# Mutational analysis of a nanobody against a mycobacterial DUF732 domain protein

Target, a DUF732 domain-containing protein from Mycobacteriaceae: MKNTAWLAGPIAAVATGLVAIGAAPIANADGADDTYLRTLQQRGLSWPNGQDQMMINAGHAVCQDFDAGDTMAQTVDDVKKALGVSNMGAGSIVGAAVAAYCPQNRSKM

Starting nanobody: QVQLVESGGGLAKPGGSLRLSCVATGTIISDYIVGWYRQAPGKDRELVAEIIGPRKTVYADSVKGRFTISRDDAKNAVYLQMSDLKSEDTAVYYCNIRGRALMALVSERTEYWGQGTRVTVSS

Here is the predicted structure of the unmutated complex.
Amino acid sequence: MKNTAWLAGPIAAVATGLVAIGAAPIANADGADDTYLRTLQQRGLSWPNGQDQMMINAGHAVCQDFDAGDTMAQTVDDVKKALGVSNMGAGSIVGAAVAAYCPQNRSKM
Amino acid sequence: QVQLVESGGGLAKPGGSLRLSCVATGTIISDYIVGWYRQAPGKDRELVAEIIGPRKTVYADSVKGRFTISRDDAKNAVYLQMSDLKSEDTAVYYCNIRGRALMALVSERTEYWGQGTRVTVSS
């Protein structure tokens, strides 16, 4: 399992050796992306090489659609249609996305 | 080819009512977010109303309580019931459909506009 580095997003930052007082602001969006992808991998999902960014974009889109008022059932169905995955795969993606990107939507699950 | 055809515009007096209709062909609107926008002369296009999800409908503050958006997926249509019309409601009204964020990931075009229907409110 691998992350492809094609992200047009933030530059990964290594905060080793810095004064500990300021460490919290060094956390970056890649940390949530890494957590999301690792969660999917731990749940047994795989996807083609070079598609890490598509998986990440789907996770953010899950959160956008929840924030817009979509139900859990509609969001799972949309993930299935967009990515061509099973119900179980779609449910795992929705769960991982909410946990990593929009935990305020956990109650909708 | 996706087409949205608006109708029902025209001339109204202040306090009057109009019902706008938008019929879609070339796609099925049930999977889309549907809405109405308007553009007055010399102004930017602005949201009037949209149905985002089964429990979420959004209205511009200027039309709340006076306008009602609805959809009829069996007729592939979107409607805007306009009541208590005011001169400031004068504009070209455009029907819009747009895909949800997950649809936009895999489709090159997920937003469509109608050609517009003119509403004029004058005494």

Every structure and every outcome reported here was computed by structure prediction; none was measured. Residues are numbered sequentially along each chain, not by an antibody scheme.

## The site

The modelled site on the target was mostly helical, running from M54 to A82, with a short loop at G69, D70 and T71. It combined a nonpolar surface (A58, A61, V62, V79, A82) with several acids (D65, D67, D70, D78) and one nearby base, K81.

The nanobody approached with CDR2 and CDR3. In CDR2, I52 lay against A68 of the target, and the K56 side chain hydrogen-bonded to the backbone of D67. In CDR3, R100 formed a salt bridge with D70, A101 sat against A61 and Q64, and L102 rested among A58, A61, V62, D78 and V79. The backbones of A101 and L102 each hydrogen-bonded to D65. L105 covered N57, A58 and A61, and V106 met A82. This design was the first template; each mutant was compared with the template of the moment.

## L102F

So, the L102F mutant versus the template: it was predicted to bind far weaker, and the template stood. In CDR3, L102 had touched A58, A61, V62, D78 and V79 of the target. With F102 the model no longer placed the nanobody confidently. The larger, rigid aromatic ring was probably a poor fit where leucine had sat.

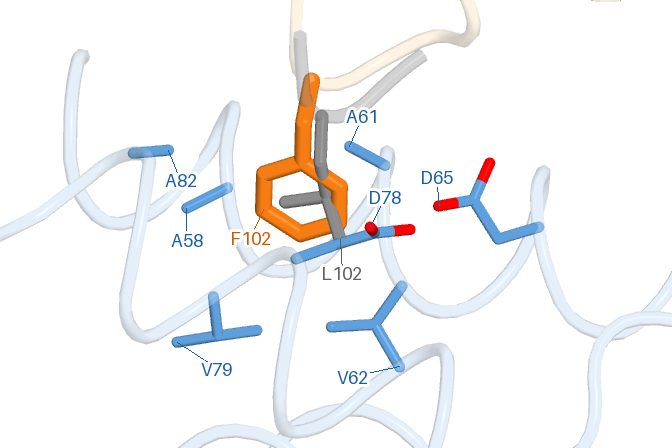
Close-up of L102F with the old side chain in gray, the new one in orange and target residues A58, A61, V62, D65, D78, V79 and A82 in blue. Throughout, dashed lines are the polar contacts of just the one model drawn; the discussion ignores those that don't recur across predictions.

## L102G

Given L102G, the nanobody was expected to bind the target far worse, so the template was kept. The mutation removed the whole side chain that had covered the nonpolar patch around A58, A61 and V62, and no reliable pose was returned. Loss of that nonpolar surface is the likely reason.

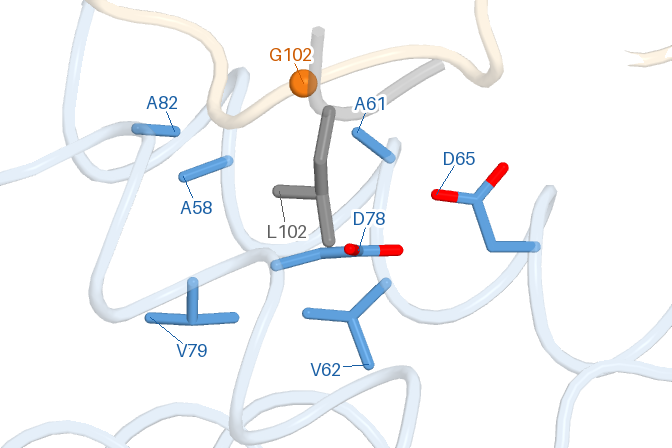
Close-up of L102G, the mutant laid onto the template's pose, with target residues A58, A61, V62, D65, D78, V79 and A82.

## K56F

Summed up in a word, K56F was predicted to be worse, and by a large margin; the template did not change. In CDR2, the K56 side chain had hydrogen-bonded to the backbone of the target's D67. Phenylalanine can neither make that bond nor carry a positive charge near this acid, which may be why the predicted complex lost its confidence.

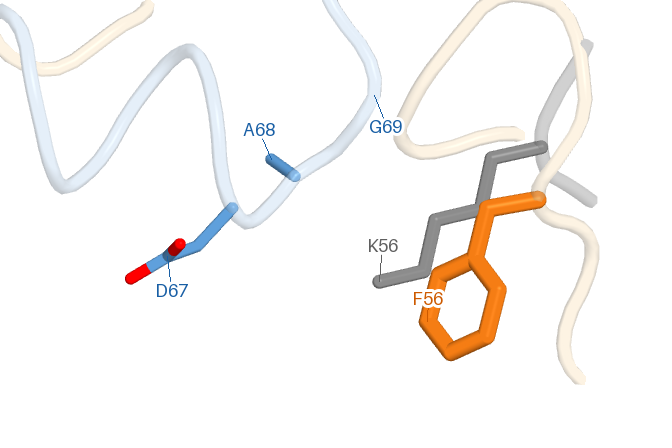
Close-up of K56F with target residues D67, A68 and G69.

## L105Y

So, the L105Y mutant versus the template: much weaker binding was predicted, and the template remained. L105, in CDR3, had lain against N57, A58 and A61 of the target. The model could not settle on a pose with tyrosine there. Its bulkier ring and polar hydroxyl probably suited this small, largely nonpolar surface less well than leucine.

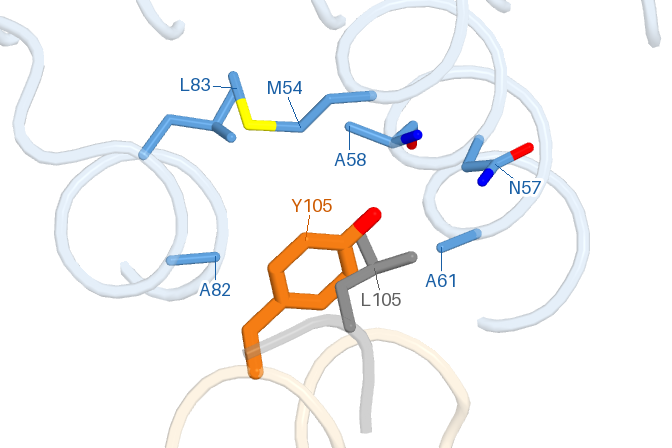
Close-up of L105Y with target residues M54, N57, A58, A61, A82 and L83.

## V106E

Given V106E, the nanobody was predicted to bind the target worse, a plain loss, and the template was retained. V106, near the end of the CDR3 contact stretch, had touched A82 of the target. The mutation put a negative charge against that nonpolar alanine, a likely mismatch, and the pose became uncertain.

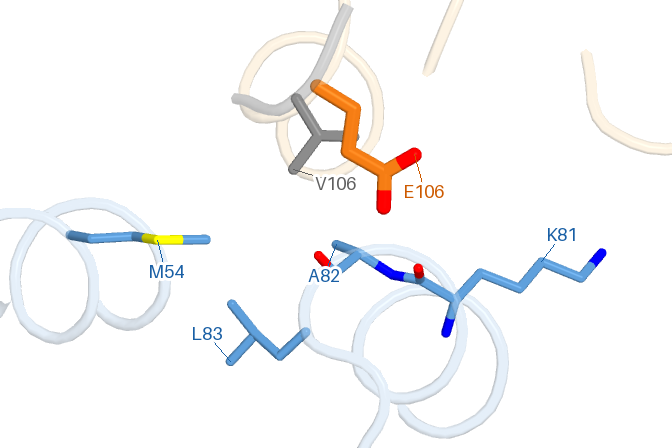
Close-up of V106E with target residues M54, K81, A82 and L83.

## R100S

Summed up in a word, R100S was predicted to be neutral, so the template was not replaced. R100, in CDR3, had formed a salt bridge with the target's D70. In the mutant, S100 hydrogen-bonded to D78 instead, while the nanobody's D31 gained a salt bridge with K81 of the target. These new polar contacts may have offset the lost one.

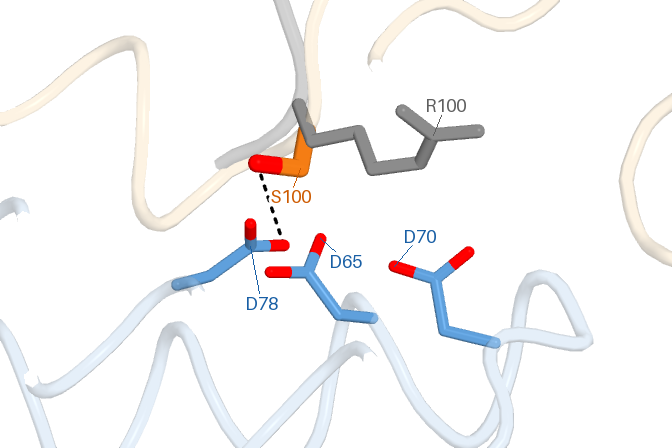
Close-up of R100S with target residues D65, D70 and D78.

## A101Y

So, the A101Y mutant versus the template: it was predicted to bind more weakly, a plain loss, and the template stayed. In CDR3, the small A101 had fitted against A61 and Q64 of the target while its backbone hydrogen-bonded to D65. Tyrosine left the model without a trustworthy pose, probably because its side chain was too large for such a close contact.

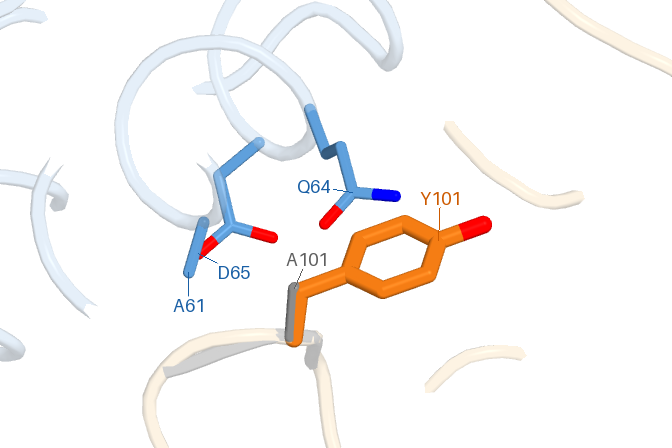
Close-up of A101Y with target residues A61, Q64 and D65.

## K56R

Given K56R, the nanobody was expected to bind the target no differently, and the template was kept. The lysine's hydrogen bond to the backbone of D67 disappeared, leaving R56 with only slight contact with D67 and A68 of the target. Arginine did preserve the positive charge near D67, which may be why the loss cost little.

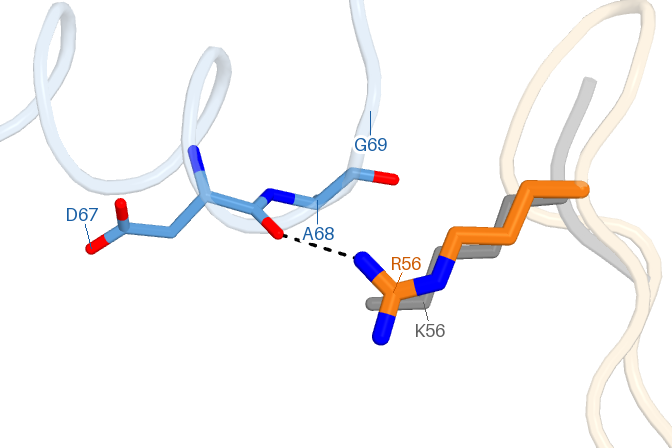
Close-up of K56R with target residues D67, A68 and G69.

## V106F

Summed up in a word, V106F was predicted to be neutral; the template carried on unchanged. F106 lay against the target's A82, just as V106 had. Both side chains are nonpolar, and that shared character probably mattered more here than their difference in size.

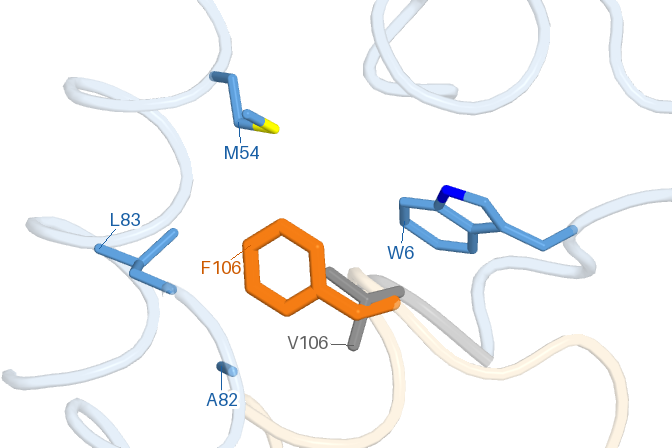
Close-up of V106F, the old binder laid onto the new pose, with target residues W6, M54, A82 and L83.

## L102D

So, the L102D mutant versus the template: far weaker binding was predicted, and the template held. The mutation replaced leucine's nonpolar contacts with A58, A61, V62 and V79 by a negative charge, in a region that also contains the target's D65 and D78. Burying charge there, close to like charges, was probably unfavorable, and the model found no convincing pose.

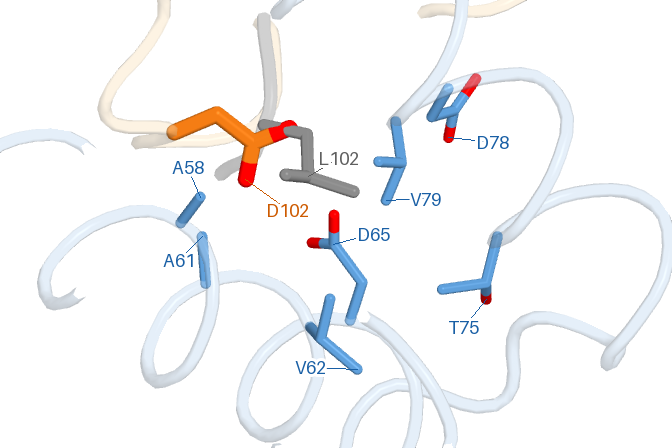
Close-up of L102D, the mutant laid onto the template's pose, with target residues A58, A61, V62, D65, T75, D78 and V79.

## L102Y

Given L102Y, the nanobody was predicted to bind the target far worse, and the template was not changed. Again the leucine's contacts with the target's A58, A61, V62, D78 and V79 were not replaced by a confident arrangement. Tyrosine is both larger than leucine and more polar, and either property could have counted against it.

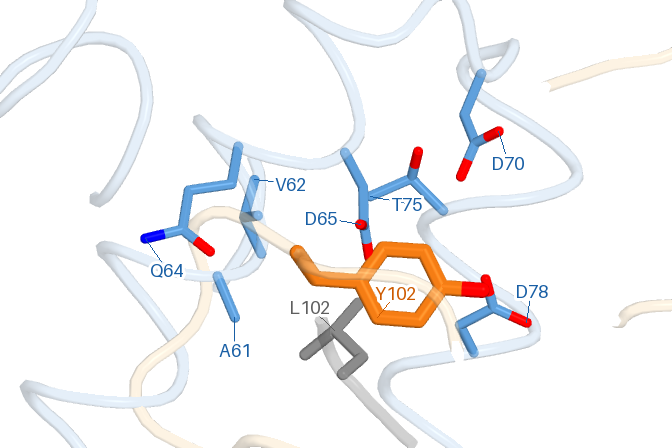
Close-up of L102Y, the mutant laid onto the template's pose, with target residues A61, V62, Q64, D65, D70, T75 and D78.

## D31E

Summed up in a word, D31E was predicted to be neutral, and the template stayed in place. D31, in CDR1, had made only slight contact with K81 of the target. The longer E31 formed a salt bridge with K81, and the nanobody's R100 came to rest against Q74. Neither gain translated into a better ranking, and the contacts do not show why.

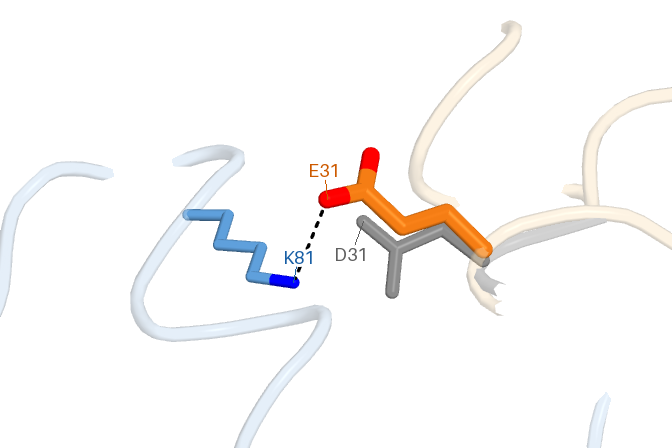
Close-up of D31E, the old binder laid onto the new pose, with target residue K81.

## G99L

So, the G99L mutant versus the template: it was predicted to bind tighter, and it became the new template. Position 99, in CDR3, had no steady target contact before or after the mutation. The changes came from its neighbors: R100 gained a salt bridge with D78 and contact with Q74 of the target, and M103 reached D78. Leucine allows the backbone less freedom than glycine, so it may have favored a loop shape that supports these contacts.

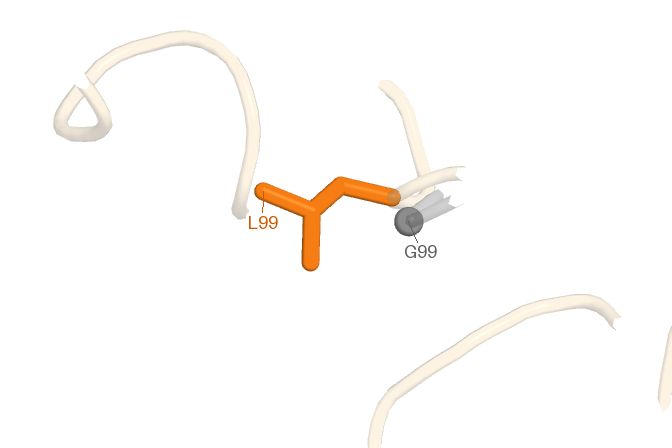
Close-up of G99L, where no target residue is close enough to be drawn.

## I52T

Given I52T, the nanobody was predicted to bind the target better, and the mutation was carried forward alongside G99L. I52, in CDR2, had rested against A68 of the target. T52 kept that contact, and its side chain added a hydrogen bond to the A68 backbone. The polar hydroxyl, which isoleucine lacks, probably accounts for the gain.

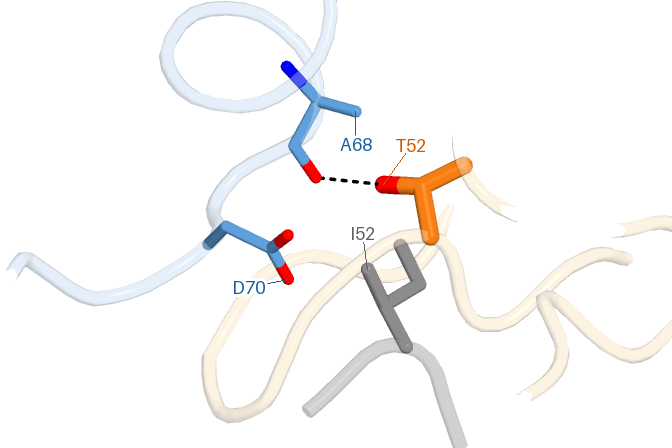
Close-up of I52T with target residues A68 and D70.

## R100K

Summed up in a word, R100K was predicted to be neutral, so the template with G99L/I52T was kept. There, R100 had bridged D70 and D78 of the target and touched Q74. K100 held both salt bridges but lost the Q74 contact, and the nanobody's D31 now lay near D78, an acid of like charge. The preserved positive charge probably explains most of the similarity.

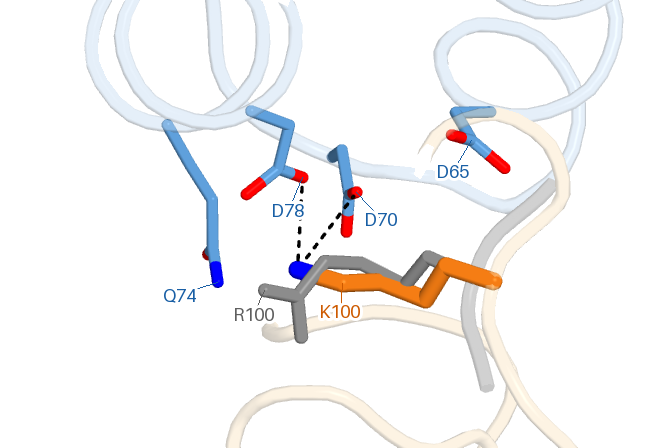
Close-up of R100K with target residues D65, D70, Q74 and D78.

## L102R

So, the L102R mutant versus the template: much weaker binding was predicted, and the template was unchanged. L102 still occupied the same patch of A58, A61, V62, D78 and V79 as in the starting design. Arginine might have been drawn to the acids nearby, but no dependable pose emerged. A long, charged side chain was probably unsuited to the mainly nonpolar surroundings.

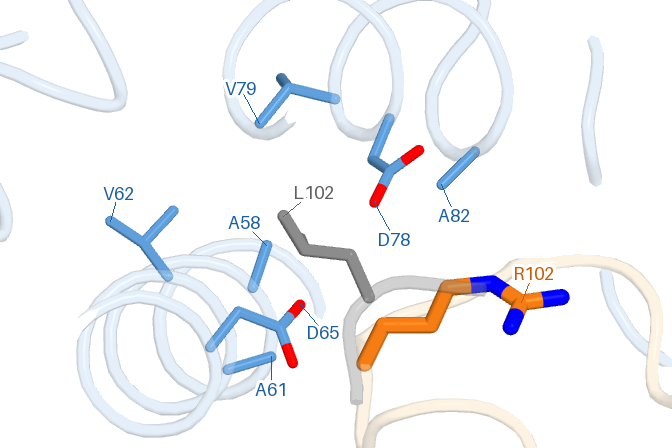
Close-up of L102R, the mutant laid onto the template's pose, with target residues A58, A61, V62, D65, D78, V79 and A82.

## L105E

Given L105E, the nanobody was expected to bind the target far worse, and the template was retained. L105 had covered N57, A58 and A61 of the target. Glutamate placed a negative charge against this largely nonpolar surface, a likely reason that the modelled pose lost its confidence.

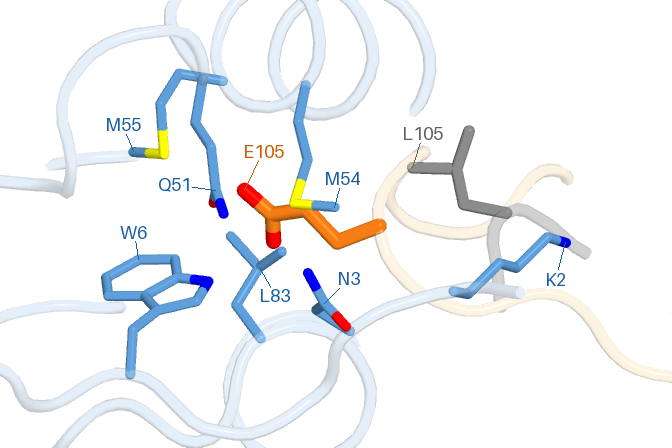
Close-up of L105E, the mutant laid onto the template's pose, with target residues K2, N3, W6, Q51, M54, M55 and L83.

## M103L

Summed up in a word, M103L was predicted to be better, and it joined the template. M103, in CDR3, had touched D78 and K81 of the target, and L103 touched the same two residues. Both side chains are nonpolar and similar in size, so the listed contacts do not explain the gain.

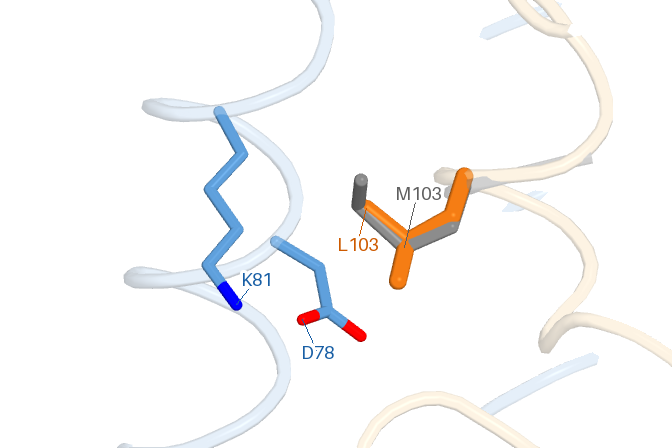
Close-up of M103L with target residues D78 and K81.

## The final design

The last template, carrying I52T/G99L/M103L, was the best design overall and was predicted to bind far better than the starting nanobody.

Final nanobody: QVQLVESGGGLAKPGGSLRLSCVATGTIISDYIVGWYRQAPGKDRELVAEITGPRKTVYADSVKGRFTISRDDAKNAVYLQMSDLKSEDTAVYYCNIRLRALLALVSERTEYWGQGTRVTVSS

Its modelled interface was confident. The central CDR3 contacts of A101 and L102 persisted, and R100 bridged D70 and D78 of the target. D31 now formed a salt bridge with K81, L105 also reached M54, and the backbone of G53 hydrogen-bonded to that of A68. These last three features cannot be assigned to any single mutation.

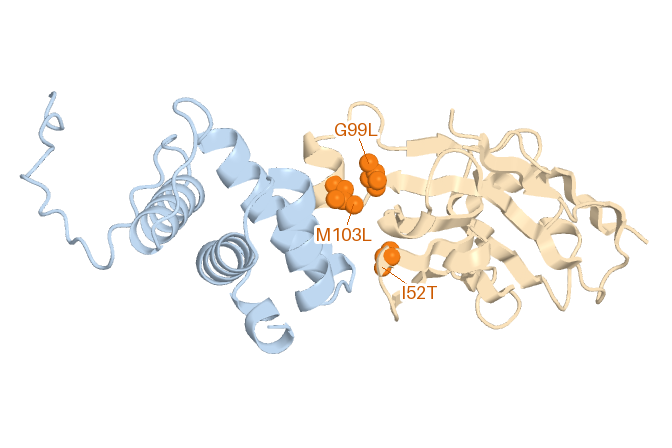
The whole final complex, with the target in pale blue, the binder in pale orange and the side chains that differ from the start as orange spheres.

## What this target wants from a binder

The predictions favored a nonpolar CDR3 core set against the target's helices. Position 102 was the strictest: leucine outranked phenylalanine, tyrosine, glycine, aspartate and arginine, all by a wide margin. Position 105 also favored leucine, with tyrosine and glutamate far worse. Position 106 needed a nonpolar side chain but was lenient about size, accepting valine or phenylalanine and disfavoring glutamate. At 101, small alanine was preferred to tyrosine, the only alternative tried.

Around this core, charge and polarity played supporting roles. Position 56, near D67, favored lysine or arginine over phenylalanine. Position 100 faced D70 and D78, where a basic side chain fits naturally; even so, serine was neutral in the starting design, so the charge did not appear essential. At 31, aspartate and glutamate ranked alike opposite K81, but no uncharged residue was tested.

Threonine at 52 was favored over isoleucine, plausibly for its added hydrogen bond to A68. Leucine was favored at 99, apparently through its neighbors, and at 103, for reasons the contacts leave open.

What the predictions advise against is charge at 102 or 105, an acid at 106, and bulky aromatics at 56, 101, 102 or 105.